Substitutions in a minibinder against a NUDIX domain protein

The target is a NUDIX domain-containing protein from Lactobacillales.

Target sequence: MEKYHRAFGVYGIIYSENKGLVVIKKNGGPYINRFDLPGGSLEDGEELSVAIKREINEETGLTVLQSHQIGITSFKYPWDYLNFHFNQHIAVFYDIQKFSGNIEEVAPQFEGQRLFARQ

Starting binder sequence: MIKKIKAKNLKLAKEILKDSEEFKKEVDKILSKRPMGPQARKLAKQIIYKKLDFMVSKGLKQLLEKEKKQ

Structure prediction before any mutation:
Amino acid sequence: MEKYHRAFGVYGIIYSENKGLVVIKKNGGPYINRFDLPGGSLEDGEELSVAIKREINEETGLTVLQSHQIGITSFKYPWDYLNFHFNQHIAVFYDIQKFSGNIEEVAPQFEGQRLFARQ
Amino acid sequence: MIKKIKAKNLKLAKEILKDSEEFKKEVDKILSKRPMGPQARKLAKQIIYKKLDFMVSKGLKQLLEKEKKQ
């Protein structure tokens, strides 16, 4: 039986017709122009609803007022860590229905930059 | 010199690739549940797909490199 490390990620979809989709730009990775949805790993003992609010605030500066979990799915890939040879990533997606604050460049715990992407 | 991939690891690689395609299909369904402009939806898909492809491809490459050293 293959031994899998399991990781939970929560991700927020923040969109308005006036401003477009909120994305963040990861810095320092092997893919310099890589954008990501705001989100991150669940902390130990943290409920999912708390995690999504925290991650959105840390990465975008926005305060989540209302959100809705719209889906969950997973993928796996080879990855060596301790006694694990594979990682199974569980991705939980939230629609961020209401929020307050201004989307500005904020990096409270990341070195990455935040970016509005309008299409 | 290229060593053959062990049958066990080949089966695992095929399962991982199949699982990654299922993930993409589920992401498409998830994104379709909320209204978005078509370009914003395309961007969201591209972001998620690229992250997945990077992790899976990097992981599979490292698996093959470990077999070469054995």
């Amino acid at each position: 039986m293959e031994k899998y490390h399991r990781a939970f990620g929560v991700y927020g979809i923040i969109y308005s017709e006036n401003k477009g989709l909120v994305v963040i730009k990861k810095n320092g990775g092997p893919y310099i122009n890589r954008f990501d949805l705001p989100g991150g790993s669940l902390e130990d003992g943290e409920e999912l609803s708390v995690a999504i609010k925290r991650e959105i605030n840390e990465e975008t500066g926005l305060t989540v007022l209302q959100s809705h979990q719209i889906g969950i799915t997973s993928f796996k890939y080879p990855w060596d860590y301790l006694n694990f040879h594979f990682n199974q990533h569980i991705a939980v997606f939230y629609d961020i229905q209401k929020f307050s604050g201004n989307i500005e460049e904020v990096a409270p715990q990341f070195e990455g930059q935040r970016l509005f992407a309008r299409q | 010199m290229i060593k053959k991939i062990k049958a066990k690891n080949l089966k695992l690689a095929k399962e991982i690739l199949k699982d990654s395609e299922e993930f993409k299909k589920e992401v498409d369904k998830i994104l379709s549940k909320r209204p978005m402009g078509p370009q914003a939806r395309k961007l969201a898909k591209q972001i998620i797909y690229k992250k997945l492809d990077f992790m899976v491809s990097k992981g599979l490459k490292q698996l093959l490199e470990k077999e070469k050293k054995q």

All structures and outcomes here come from computation, and none from measurement.

The first mutant changes Asp19 to Thr in binder helix 1, and I read the prediction as a large loss for binding. Aspartate lies against target Lys76 and hydrogen bonds to its backbone. Threonine contacts target Phe75 instead and the binder shifts, which suggests that the hydrogen bond helps position the helix.

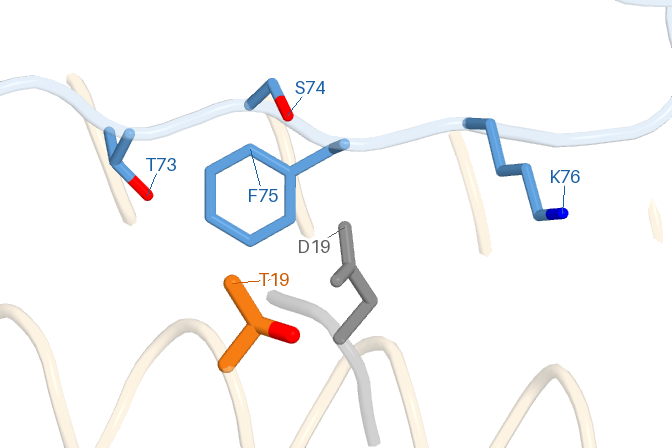
Asp19 to Thr beside target Thr73 through Lys76, with the old side chain gray, the new one orange and target residues blue. Dashes in these pictures mark polar contacts in a single prediction; the description keeps to bonds found in a majority of the models.

Lys66 to Asn, in helix 2, is evaluated for binding, and the computed call is strongly unfavorable. A salt bridge to target Asp80 gives way to a hydrogen bond with the backbone of target Pro78. The shorter, neutral side chain apparently cannot hold the binder in place, and binder Lys8 also loses its salt bridge to target Glu2.

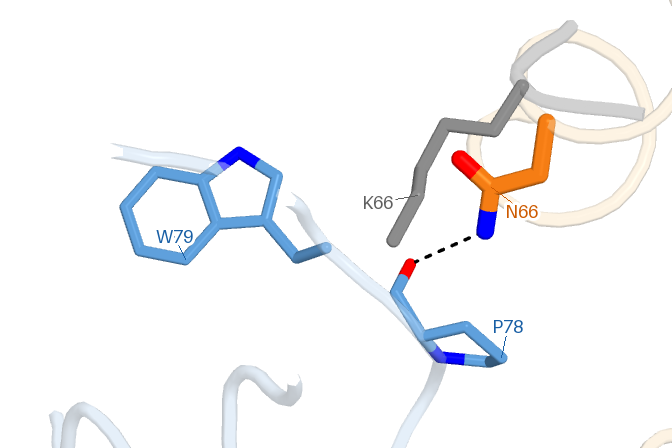
Lys66 to Asn near target Pro78 and Trp79, with the old binder laid onto the new pose.

Val56 to Trp versus the parent sequence: far weaker predicted binding. The valine, in helix 2, only grazes target Phe75, Lys76 and Tyr77. The mutant cannot be placed reliably on the target, possibly because there is no room for an indole ring.

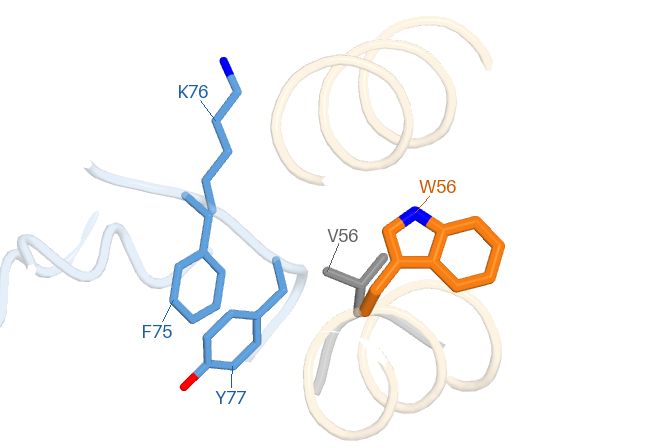
Val56 to Trp, overlaid on the earlier pose, with target Phe75, Lys76 and Tyr77.

Next to the parent sequence, the Ile30 to Val mutant is predicted to bind much worse. From helix 1, isoleucine reaches target Ile70, Gly71 and Phe93, whereas valine keeps only Ile70 and the binder moves. One extra carbon seems to matter for filling this nonpolar patch on the strands.

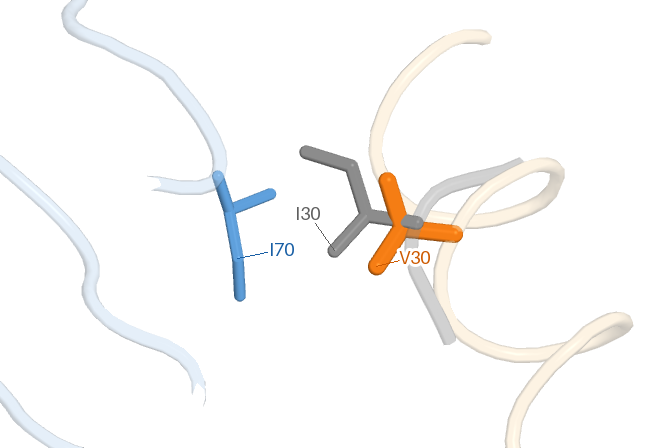
Ile30 to Val beside target Ile70, with the old binder laid onto the new pose.

When Leu31 to Asn is introduced into helix 1, modelled binding is greatly weakened. Leucine rests on target Ile13, and with asparagine no dependable binding mode emerges. A polar amide is probably a poor partner for that hydrocarbon side chain.

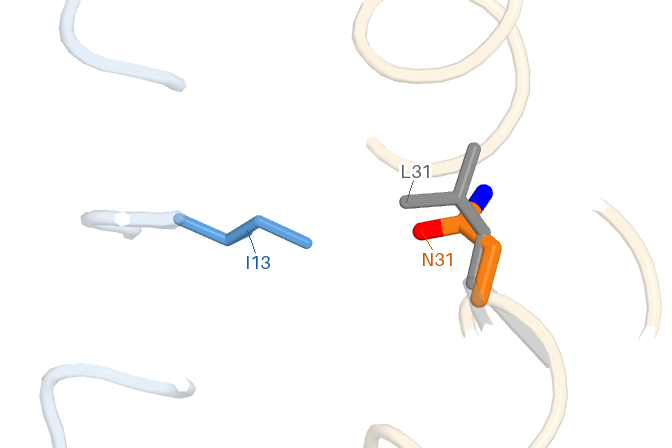
Leu31 to Asn beside target Ile13.

Predicted affinity after Ile47 to Met stands far below that of the parent sequence. In helix 2, methionine keeps the contacts with target Val23, Phe35 and Asp36 and adds Leu37, so local contacts do not explain the drop. The binder does shift, and its Leu12 leaves target Glu2 and Phe86. The branched shape of isoleucine may seat the helix better.

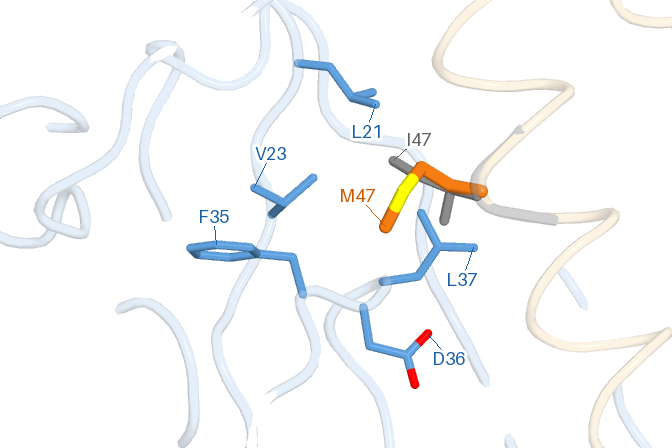
Ile47 to Met among target Leu21, Val23, Phe35, Asp36 and Leu37, with the old binder laid onto the new pose.

The way I see it, Asp19 to Val is a large predicted loss for binding. Valine's side chain cannot hydrogen bond to the backbone of target Lys76, and it settles against target Phe75 as the binder moves. Threonine behaves similarly, pointing again to that missing bond.

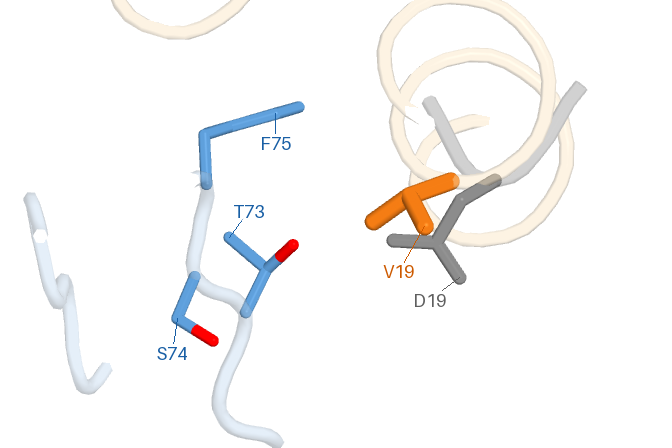
Asp19 to Val near target Thr73, Ser74 and Phe75, with the old binder laid onto the new pose.

Ala40 to Val is assessed next, and the predicted effect on binding is strongly unfavorable. Alanine, early in helix 2, sits against target Tyr15. Valine leaves the binder's placement uncertain, perhaps because its branches crowd a close approach.

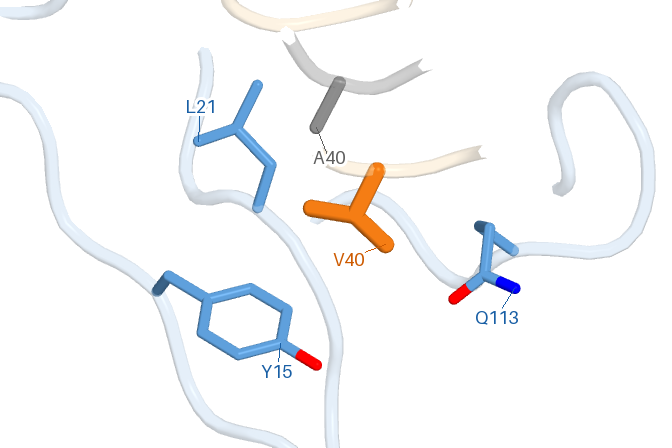
Ala40 to Val with target Tyr15, Leu21 and Gln113.

Ala40 to Gly against the parent sequence: much weaker computed binding. The methyl group that meets target Tyr15 is gone, and the complex is again poorly defined. Glycine may also loosen the helix. Since both larger and smaller residues fare badly, alanine appears to be the size that fits.

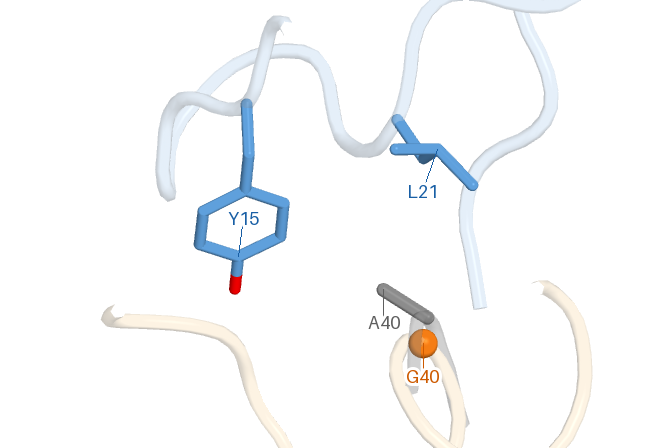
Ala40 to Gly, overlaid on the earlier pose, with target Tyr15 and Leu21.

Compared with the parent sequence, the Val56 to Phe mutant is expected to bind far worse. Where valine skims target Phe75 through Tyr77, phenylalanine yields no trustworthy arrangement. As with tryptophan, I infer that a ring is too bulky here.

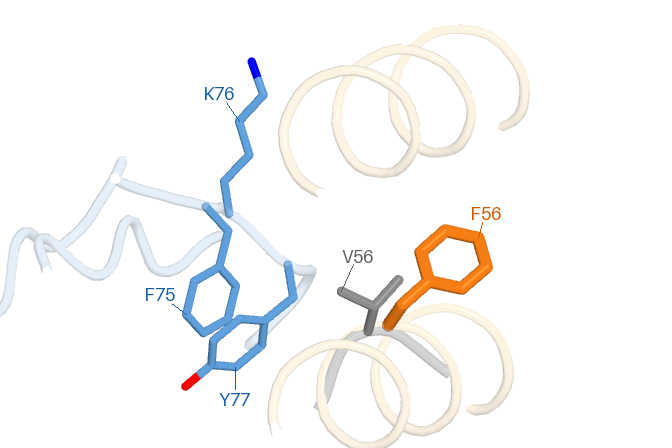
Val56 to Phe, overlaid on the earlier pose, with target Phe75, Lys76 and Tyr77.

When Lys51 to Tyr enters helix 2, predicted binding is sharply weakened. Lysine lies along target Asp36 and forms a salt bridge with it. The mutant has no reliable docking position, plausibly because a neutral ring cannot replace that charge pair.

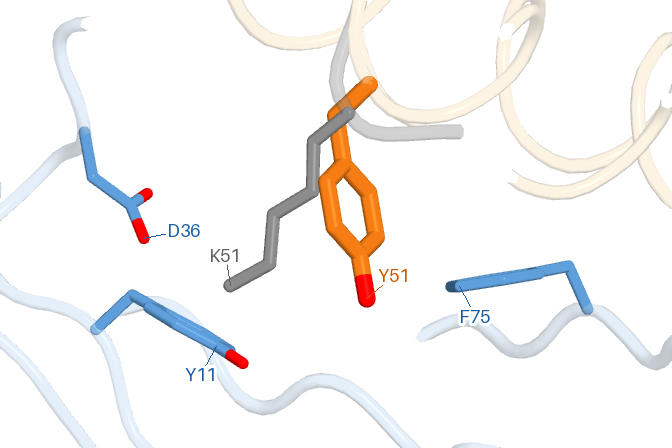
Lys51 to Tyr, overlaid on the earlier pose, with target Tyr11, Asp36 and Phe75.

Computed affinity after Leu60 to Ala falls far below that of the parent sequence, which is still the starting design. This helix 2 leucine covers target Pro78. Alanine is presumably too short to do so, and the prediction settles on no clear complex.

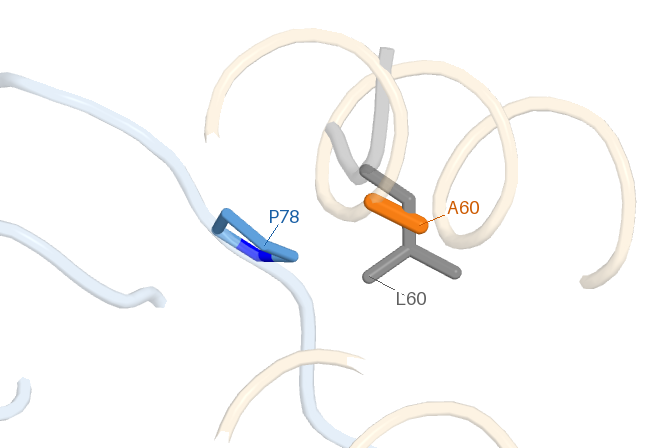
Leu60 to Ala, overlaid on the earlier pose, with target Pro78.

As I see it, Met55 to Tyr is a predicted gain for binding. Methionine, in helix 2, contacts target Phe75 and Tyr77. Tyrosine keeps Tyr77 and trades Phe75 for Pro30 and Tyr31 in a target loop, while binder Lys51 gains contact and a backbone hydrogen bond with Tyr31. The ring seems to link strand and loop surfaces that suit aromatic packing. This mutant becomes the parent sequence.

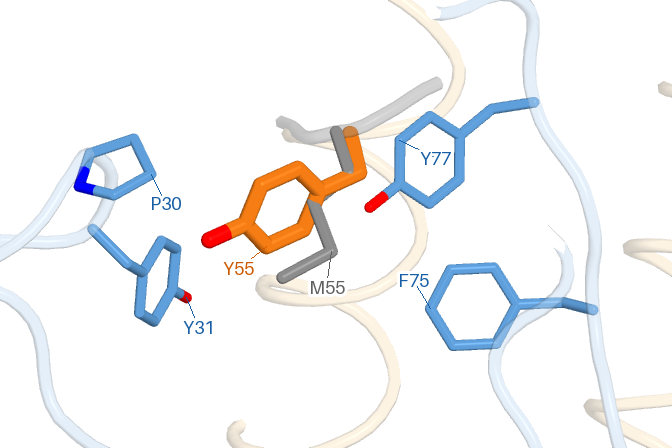
Met55 to Tyr among target Pro30, Tyr31, Phe75 and Tyr77.

Leu12 to Ile is evaluated on the new parent sequence, and the computed call for binding is neutral. Both isomers reach target Phe86 from helix 1, so either shape appears adequate. Binder Pro38 also meets target Gln119, without evident benefit. The substitution is not kept.

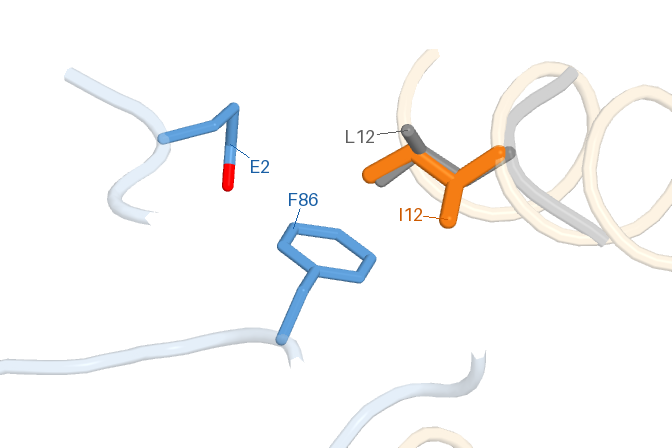
Leu12 to Ile with target Glu2 and Phe86.

Asp19 to Thr versus the parent sequence, now carrying Tyr55: far weaker predicted binding. Threonine loses the backbone hydrogen bond to target Lys76 and only brushes target Thr73 through Phe75. Binder Phe54 also parts from target Arg34. Tyr55 evidently does not make the aspartate dispensable.

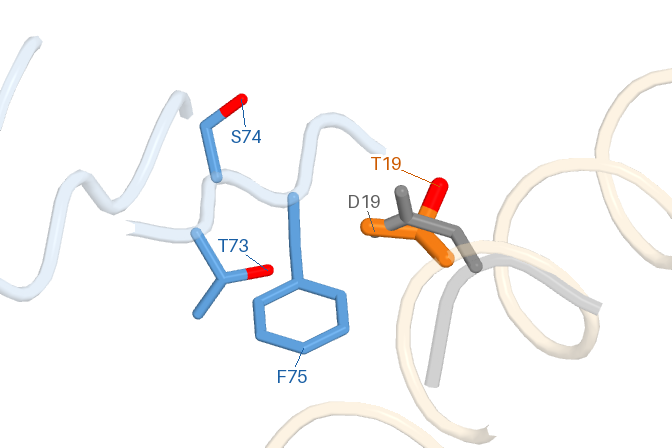
Asp19 to Thr near target Thr73, Ser74 and Phe75, with the old binder laid onto the new pose.

Next to the parent sequence, the Leu52 to Ala mutant is predicted to bind better. Alanine still touches target Phe75 from helix 2, and binder Tyr55 now reaches that ring too. Binder Ile30 gains target Thr73 and binder Leu12 regains target Glu2, although binder Leu31 leaves target Ile13. The smaller residue may let its neighbors settle closer. Ala52 joins Tyr55 in the parent sequence.

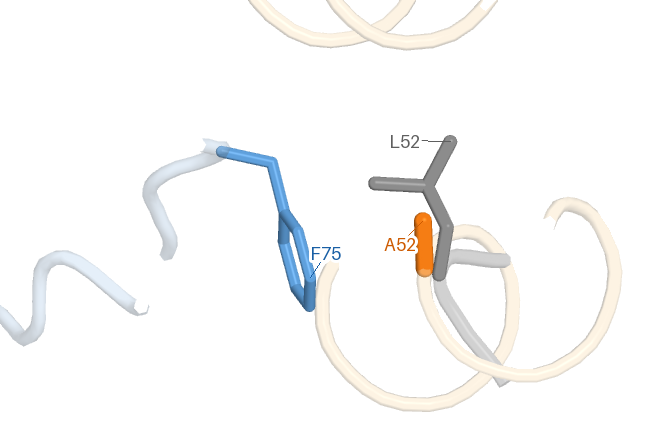
Leu52 to Ala beside target Phe75.

When Glu26 to Asn is introduced into helix 1, modelled binding is essentially unchanged. Asparagine keeps the contact with target Thr73 and adds a hydrogen bond to it, and binder Leu31 returns to target Ile13. The new bond may merely replace one to water. Glu26 stays.

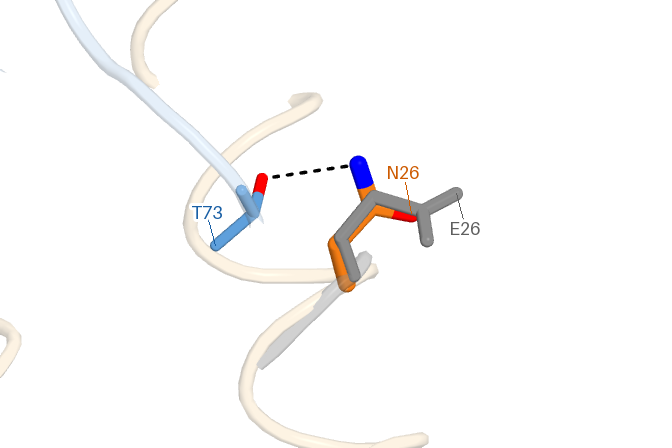
Glu26 to Asn beside target Thr73.

Expected affinity after Gly59 to Met stands far below that of the parent sequence. Glycine, in helix 2, scarcely meets target Pro78, while methionine reaches target Phe75 and Tyr77. Meanwhile binder Lys8 and Leu12 lose target Glu2, and binder Ile16 loses target Pro78. The added bulk may lever helix 1 away.

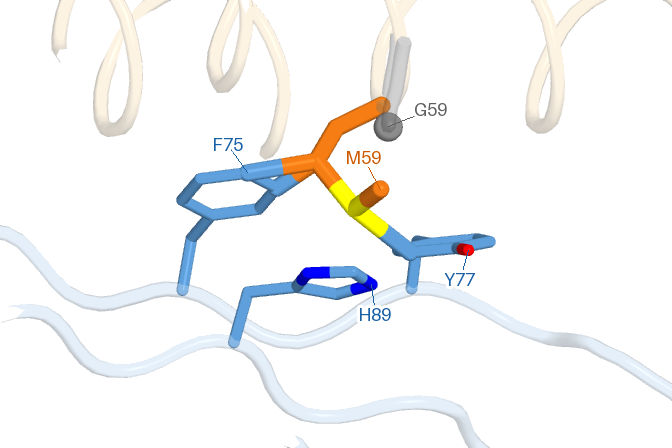
Gly59 to Met near target Phe75, Tyr77 and His89, with the old binder laid onto the new pose.

The best design overall carries Met55 to Tyr and Leu52 to Ala. It is predicted to bind far better than the starting design, and its interface is modelled with confidence.

Final binder sequence: MIKKIKAKNLKLAKEILKDSEEFKKEVDKILSKRPMGPQARKLAKQIIYKKADFYVSKGLKQLLEKEKKQ

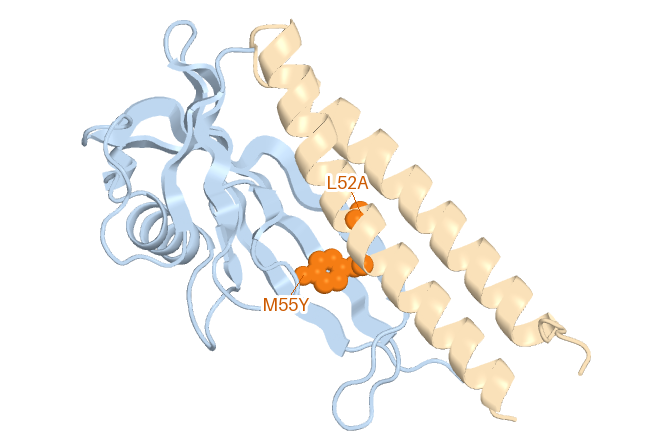
The final complex, with the target pale blue, the binder pale orange and the changed side chains, Ala52 and Tyr55, as orange spheres.

The predictions favor two helices that cover the target's strands and adjoining loops with closely fitted nonpolar side chains. On the binder, that means isoleucine at 30 for target Ile70 and Phe93, isoleucine at 47 for target Val23 and Phe35, alanine at 40 for target Tyr15, and leucine at 60 for target Pro78. Around target Tyr31, Phe75 and Tyr77, they favor tyrosine at 55 with a small alanine at 52. Binder Ile16, Phe23, Arg34 and Ile48 also line the interface, but their preferences are untested.

Around this core, the predictions favor keeping binder Asp19 for the backbone of target Lys76, binder Lys51 for target Asp36, and binder Lys66 for target Asp80. They tolerate isoleucine at binder position 12 and asparagine at 26. They disfavor aromatic rings at 56, methionine at 47 or 59, asparagine at 31, valine or glycine at 40, and shorter side chains at 30 or 60. Extra contacts at one position are a poor guide when the substitution disturbs the fit elsewhere.